# A minibinder at the β-sheet edge of acylphosphatase

Target, acylphosphatase: MKKLRLEAFIYGIVQGVGFRYFVLTNARKLGITGYVENVWDGSVHVIAEGEKENLEKLVEYLKRGPRSARVDKVTYTLSEYKGEFTDFEVY

Starting minibinder, 90 residues: QPLTPNDHALRALEDLAELDERGPGGTKIAVVDLKGNESPALRAVVEAANALSEAREAGSPEVERRRREFLAALAVFKAQVERERRERAQ

Structure prediction before any mutation:
Amino acid sequence: MKKLRLEAFIYGIVQGVGFRYFVLTNARKLGITGYVENVWDGSVHVIAEGEKENLEKLVEYLKRGPRSARVDKVTYTLSEYKGEFTDFEVY
Amino acid sequence: QPLTPNDHALRALEDLAELDERGPGGTKIAVVDLKGNESPALRAVVEAANALSEAREAGSPEVERRRREFLAALAVFKAQVERERRERAQ
């Protein structure tokens, strides 16, 4: 199974709506490590590592967000796995 | 000035441009605009970036051509982003 690294920025009404905890919950269910943070520009930033299929599932969650969010745009890369993380954290 | 989605896309694309033909294949870049407002320049450079990454992963003889096409599209997109930055600064 191929592991990859995802970096994503999510734009819209995405802060103050439970987005980071939505990401944490789903990442942990998918065995994904990394972190999620709010960015000063109003976006949410995700760094995630895990199996390719699970990262693709995470991207689908990011496009939807929790019910109170409005996701307008997602920018992401999938690149080589680095093995940087042992858990998934919220910052 | 707050960063925009295009600012983050440009950074990722410039990182890809720093790789030579021996760089890691399989890097995928995606921009998903759920409001349907994606610019033609952004779409072009993302398509070129992904074509280059696929060629690198496959060991294709077209890698150098794909890199030239990507760099040309990147220059167009970068000019758009720099113009947007100047407009925001006014």

The site is an edge of the target's β-sheet and the face beside it. Binder residues K28, A30, V32 and L34 form backbone hydrogen bonds with target L78, Y76, V74 and D72, respectively, extending the sheet. The binder's first helix lies over target E7, F9 and Y11, and its N-terminal loop reaches target W40.

All structures and binding outcomes here come from computation, not experiment. Each mutant is built on and compared with the baseline, the best design so far. Residues belong to the binder unless identified as the target's.

## The binding strand and its surroundings

The first mutant, P24->V, replaces a loop proline that rests against target E80. Predicted binding is improved, and V24 enters the baseline. Valine makes no lasting contact with the target, so the contacts do not explain the gain.

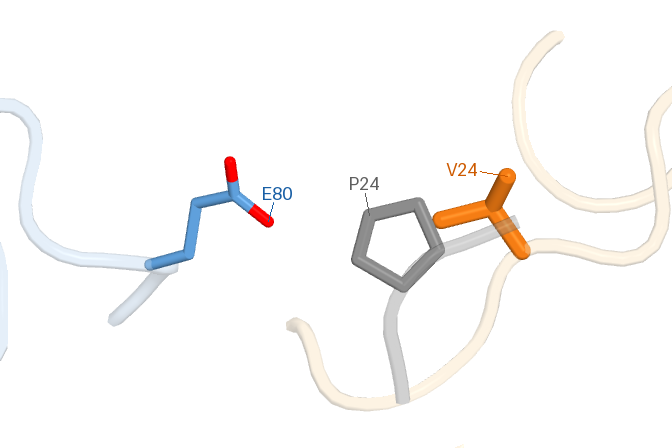
P24->V near target E80, with the old side chain gray, the new one orange and target residues blue. In every panel, a dashed line is a polar contact in that particular model; some don't hold up in repeat predictions, and the text doesn't count them.

H8->R/A30->L changes helix and strand together. H8 lies against target F9 and Y11 and hydrogen-bonds to target D41, while A30 sits against target Y76. Predicted binding is sharply reduced, and the baseline stays. No reliable bound arrangement emerges, and this pair alone cannot show which mutation is responsible.

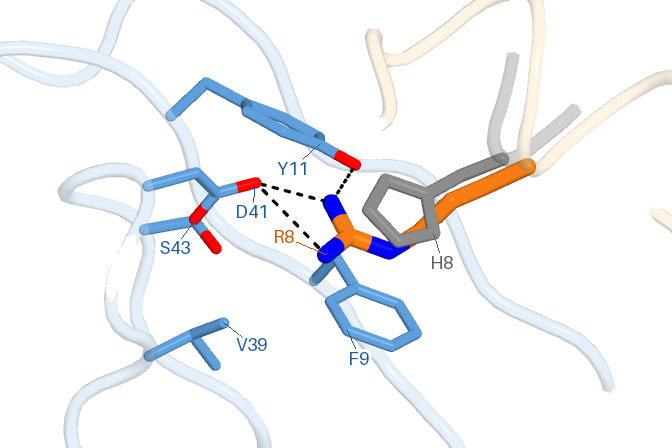
H8->R with target F9, Y11, V39, D41 and S43.

K28->A/A30->G shortens the strand residues paired with target L78 and Y76. The mutant underperforms in silico and is set aside. Both backbone bonds survive, but position 30 no longer packs against target Y76, H8 loses contacts with target Y11 and D41, and V31 leaves target K73. Glycine's flexibility and missing methyl group may loosen the strand.

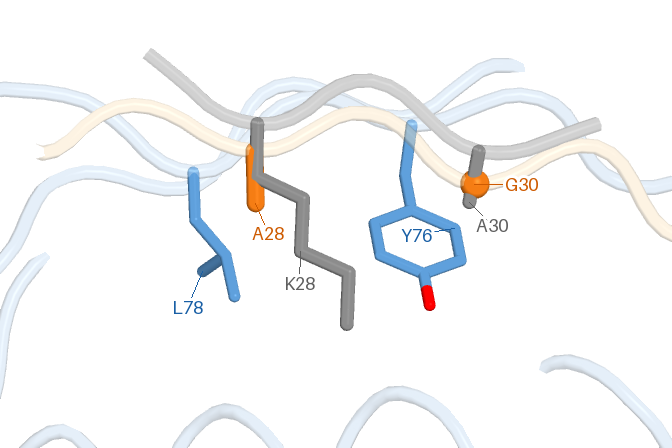
K28->A/A30->G beside target Y76 and L78.

L3->P/T27->F alters two loops, where L3 grazes target D41 and T27 rests on target S79. The pair is predicted to stabilize the complex, and both mutations are kept. P3 nestles against target W40 and D41, F27 only brushes target L78 and S79, and V31 loses its contact with target K73. Proline may stiffen the N-terminal loop usefully, although either mutation could supply the gain.

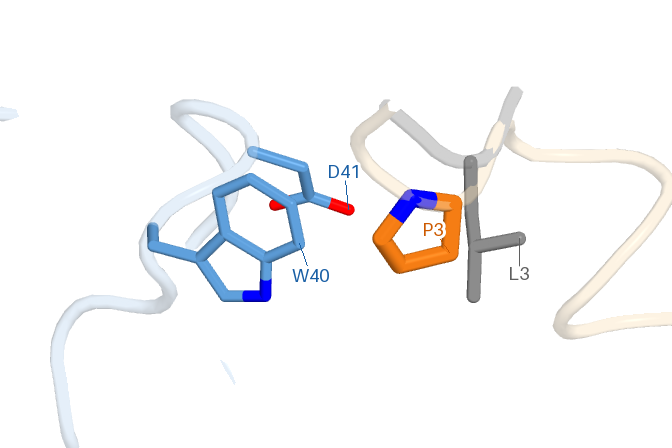
L3->P beside target W40 and D41.

In A12->P/L34->M, the original helix alanine lightly touches target T77, and the loop leucine packs against target V71 and D72. This mutant is predicted to bind far more weakly and is dropped. M34 preserves the leucine's contacts, but P12 has no steady partner, and P2 and P3 come away from target W40. Proline lacks the amide hydrogen that helical bonding needs, making a distorted helix a plausible cause.

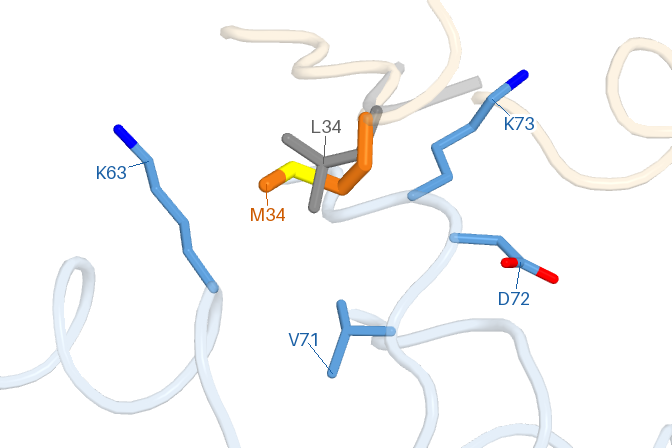
L34->M with target K63, V71, D72 and K73.

F27->L exchanges the ring that skims target L78 and S79 for a smaller aliphatic group. The change is expected to reduce affinity, so F27 stays. L27 packs against target S79 and V31 regains target K73, leaving the loss unexplained by contacts. More contact does not always mean a better design.

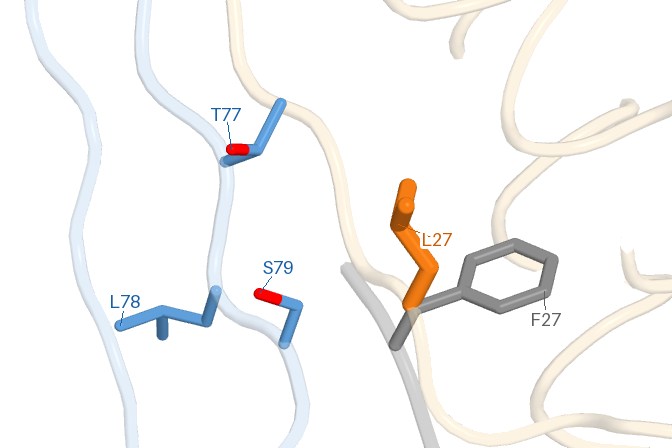
F27->L near target T77, L78 and S79.

K35->I/L42->F replaces a loop lysine that touches target D72 near the like-charged target R70, and a second-helix leucine that grazes target K73. Predicted binding is greatly reduced, and neither mutation is kept. I35 still meets target D72 and F42 brushes target T75, but P5 loses its packing on target K73, as does H8 on target Y11. Any relief of repulsion may be outweighed by a shift of the first helix.

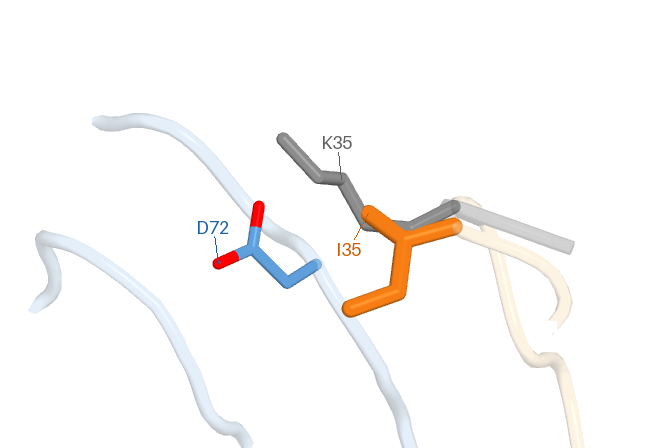
K35->I beside target D72.

## The target's D41 and D72 regions and the strand pairing

H8->R/L34->K puts positive charges in place of the histidine at target F9, Y11 and D41 and the leucine at target V71 and D72. The mutant outperforms the baseline in silico and replaces it. R8 keeps the packing on target F9, hydrogen-bonds to target Y11 and forms a salt bridge with target D41. K34 retains the leucine's contacts and adds hydrogen bonds to the backbone of target K63 and V71. Although P3 and V32 lose some packing, both new residues seem well suited, pairing a long hydrocarbon stem with a charged hydrogen-bond donor. Their separate shares are unresolved.

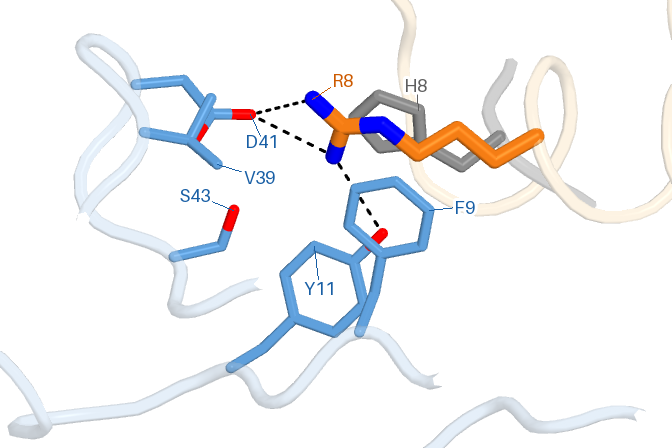
H8->R among target F9, Y11, V39, D41 and S43.

A30->L, now on its own, enlarges the strand side chain facing target Y76. It is predicted to destabilize the complex severely, and A30 is retained. The binder finds no dependable placement, perhaps because leucine cannot fit while the strands stay paired. This points to L30 as the likely problem in H8->R/A30->L.

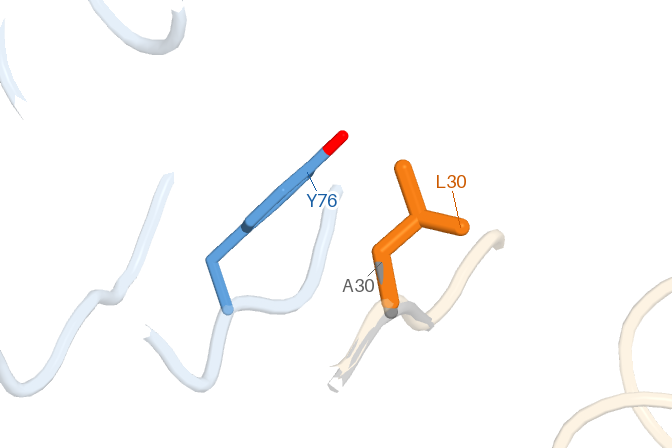
A30->L beside target Y76.

V24->L lengthens a loop residue that, in the current baseline, just reaches target E80. Predicted binding is reduced, so valine remains. L24 holds no steady contact with the target, and the preference may instead reflect the conformation of the binder's own loop.

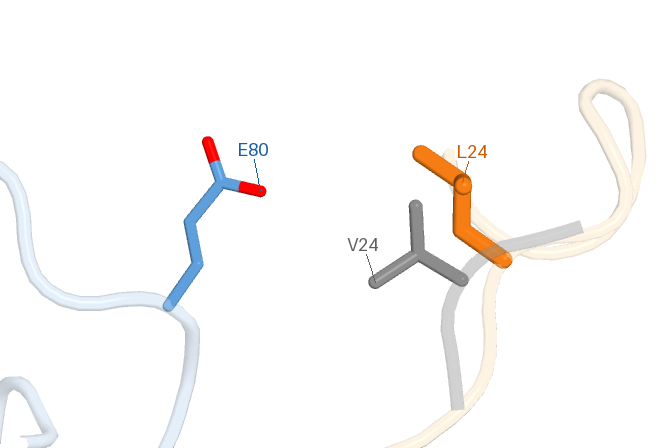
V24->L near target E80.

A30->Y puts an aromatic ring where a methyl group meets target Y76. The mutant underperforms by a wide margin in silico and is discarded. Aromatic rings can stack, but here, as with leucine, no convincing complex forms. The space probably cannot accommodate the ring.

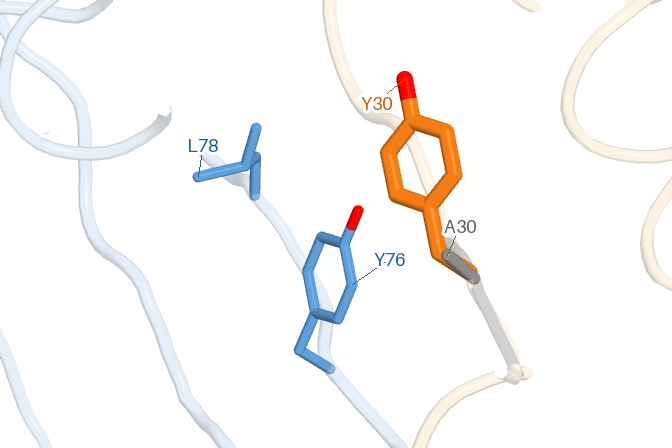
A30->Y with target Y76 and L78.

V32->I/V45->L enlarges two valines: V32 pairs with the backbone of target V74, while V45, in the second helix, has no regular target partner. The pair is predicted to bind more weakly and is not carried forward. I32 keeps the backbone bond and adds packing against target K63 and Y76, and L45 stays out of contact. These contacts offer no clear reason for the loss.

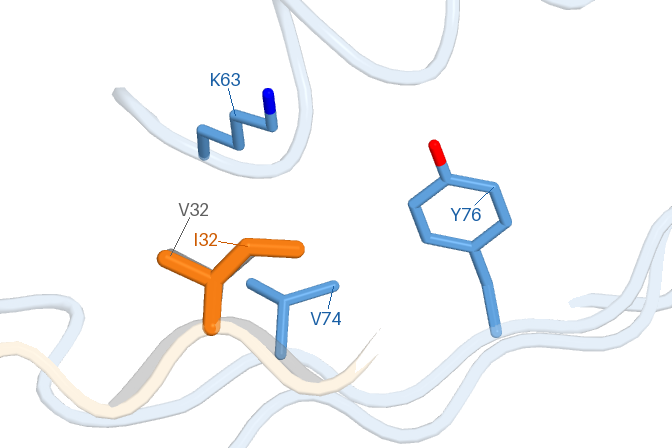
V32->I with target K63, V74 and Y76.

K34->E reverses the charge of the side chain bonded to the backbone of target K63 and V71. It is expected to reduce affinity, and the baseline keeps K34. E34 retains the backbone bond and packing with target D72 but loses the other two partners. The likely reason is that a carboxylate cannot donate hydrogen bonds to backbone carbonyls, and the acidic target D72 may also repel it.

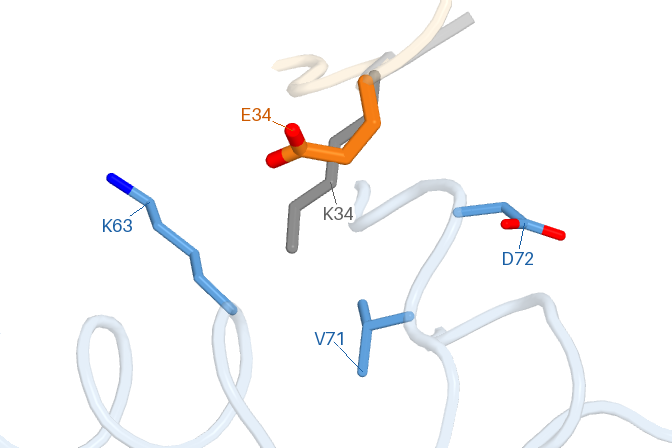
K34->E with target K63, V71 and D72.

## The helix over the sheet face

A12->M extends the helix residue that makes only glancing contact with target T77. The mutant is predicted to bind more tightly and becomes the baseline. M12 reaches across target E7, F9, T75, Y76 and T77. Its flexible, nonpolar chain appears to fill space that alanine leaves empty, even though D15 now sits near the like charge of target E7.

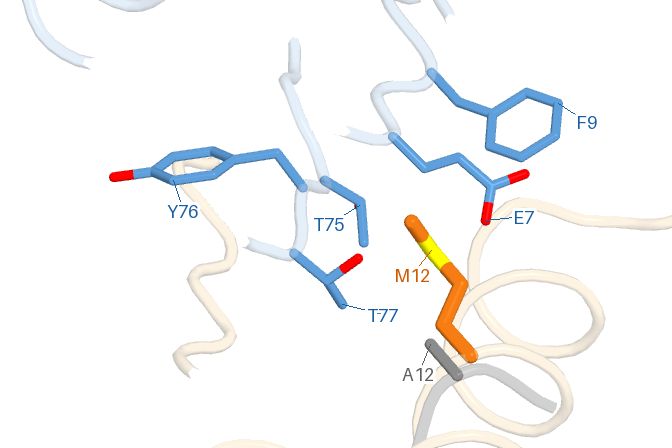
A12->M with target E7, F9, T75, Y76 and T77.

One helical turn along, L16->K replaces a leucine lying against target T77. Predicted binding is reduced, and L16 stays. Lysine finds no steady partner, the salt bridge from R22 to target E80 disappears, and F27 shifts from target S79 to target T77. Leucine's nonpolar packing probably helps seat this end of the helix.

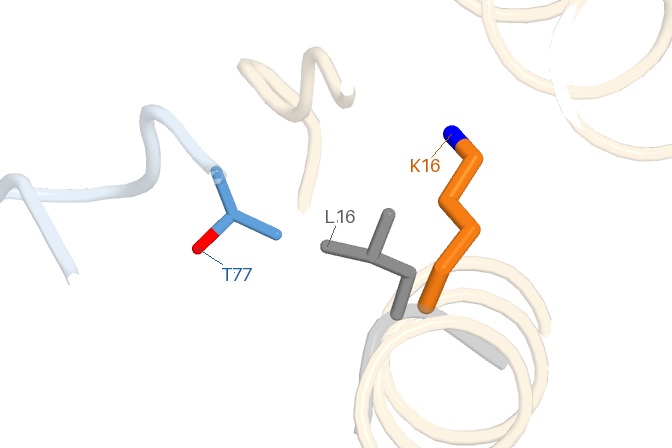
L16->K near target T77.

M12->E places an acid where methionine spans target E7, F9 and T75 through T77. The mutation is predicted to destabilize the complex strongly and is rejected. Of that packing, E12 keeps only target T77, and its charge lies close to target E7. Lost nonpolar contact and repulsion likely act together.

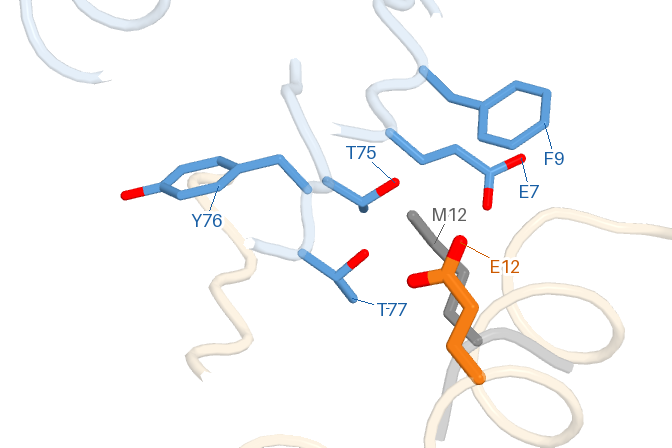
M12->E with target E7, F9, T75, Y76 and T77.

## Side chains along the sheet edge

A30->I/K34->A enlarges the residue facing target Y76 and trims the lysine that reaches target K63, V71 and D72. The mutant underperforms in silico, leaving the baseline in place. A34 holds only target D72, while I30 keeps both its backbone bond and its packing with target Y76. The missing lysine bonds could account for the decline, though the mutations are not separated. Since isoleucine permits a complex where leucine does not, shape seems to matter at position 30 as well as size; β-branched residues generally suit strands.

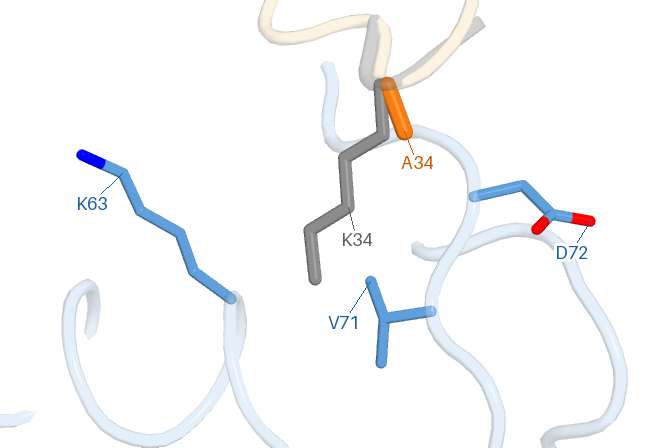
K34->A with target K63, V71 and D72.

K28->A shortens a strand residue that meets target L78 through both backbone bonding and packing. Predicted binding is essentially unchanged, and the baseline keeps K28. A28 loses the packing but preserves the hydrogen bond, suggesting that the backbone does the work here. By inference, glycine is the likelier cause of the loss in K28->A/A30->G, although that mutant has an earlier baseline.

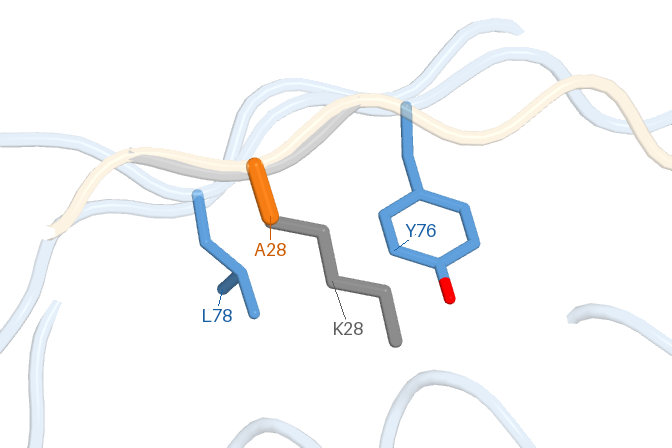
K28->A beside target Y76 and L78.

## The interface as a whole

The best design of the series carries L3->P/H8->R/A12->M/P24->V/T27->F/L34->K. It is predicted to bind far more tightly than the starting design, and its interface is modelled with confidence.

Final sequence: QPPTPNDRALRMLEDLAELDERGVGGFKIAVVDKKGNESPALRAVVEAANALSEAREAGSPEVERRRREFLAALAVFKAQVERERRERAQ

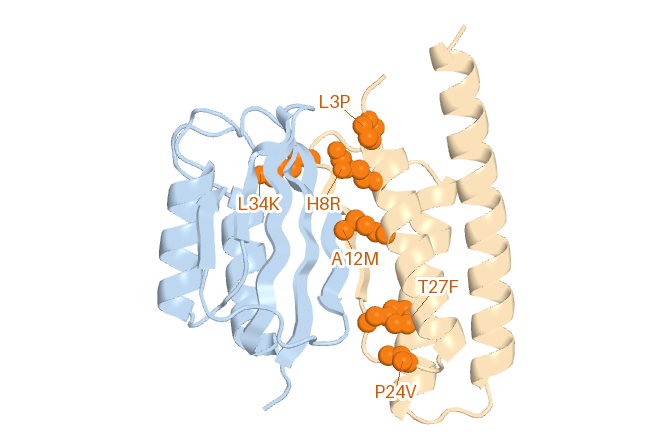
The final complex, with the target pale blue, the binder pale orange and side chains that differ from the start as orange spheres.

The predictions favor a binder that pairs with the target's sheet edge through the backbone of positions 28, 30, 32 and 34. The side chain at 28 appears to matter little, whereas alanine fares best at 30. Position 34 favors a long hydrogen-bond donor such as lysine, able to reach the backbone of target K63 and V71.

On the helix, the favored set is arginine at 8, bridging to target D41, methionine at 12, covering the sheet face, and leucine at 16, against target T77. In the loops, valine at 24 and the pairing of P3 with F27 are preferred, though contacts explain these choices poorly.

The predictions argue against leucine or tyrosine at 30, an acid at 12 or 34, lysine at 16, and leucine at 24 or 27. Glycine at 30 and proline at 12 also look unfavorable, on the less direct evidence of double mutants.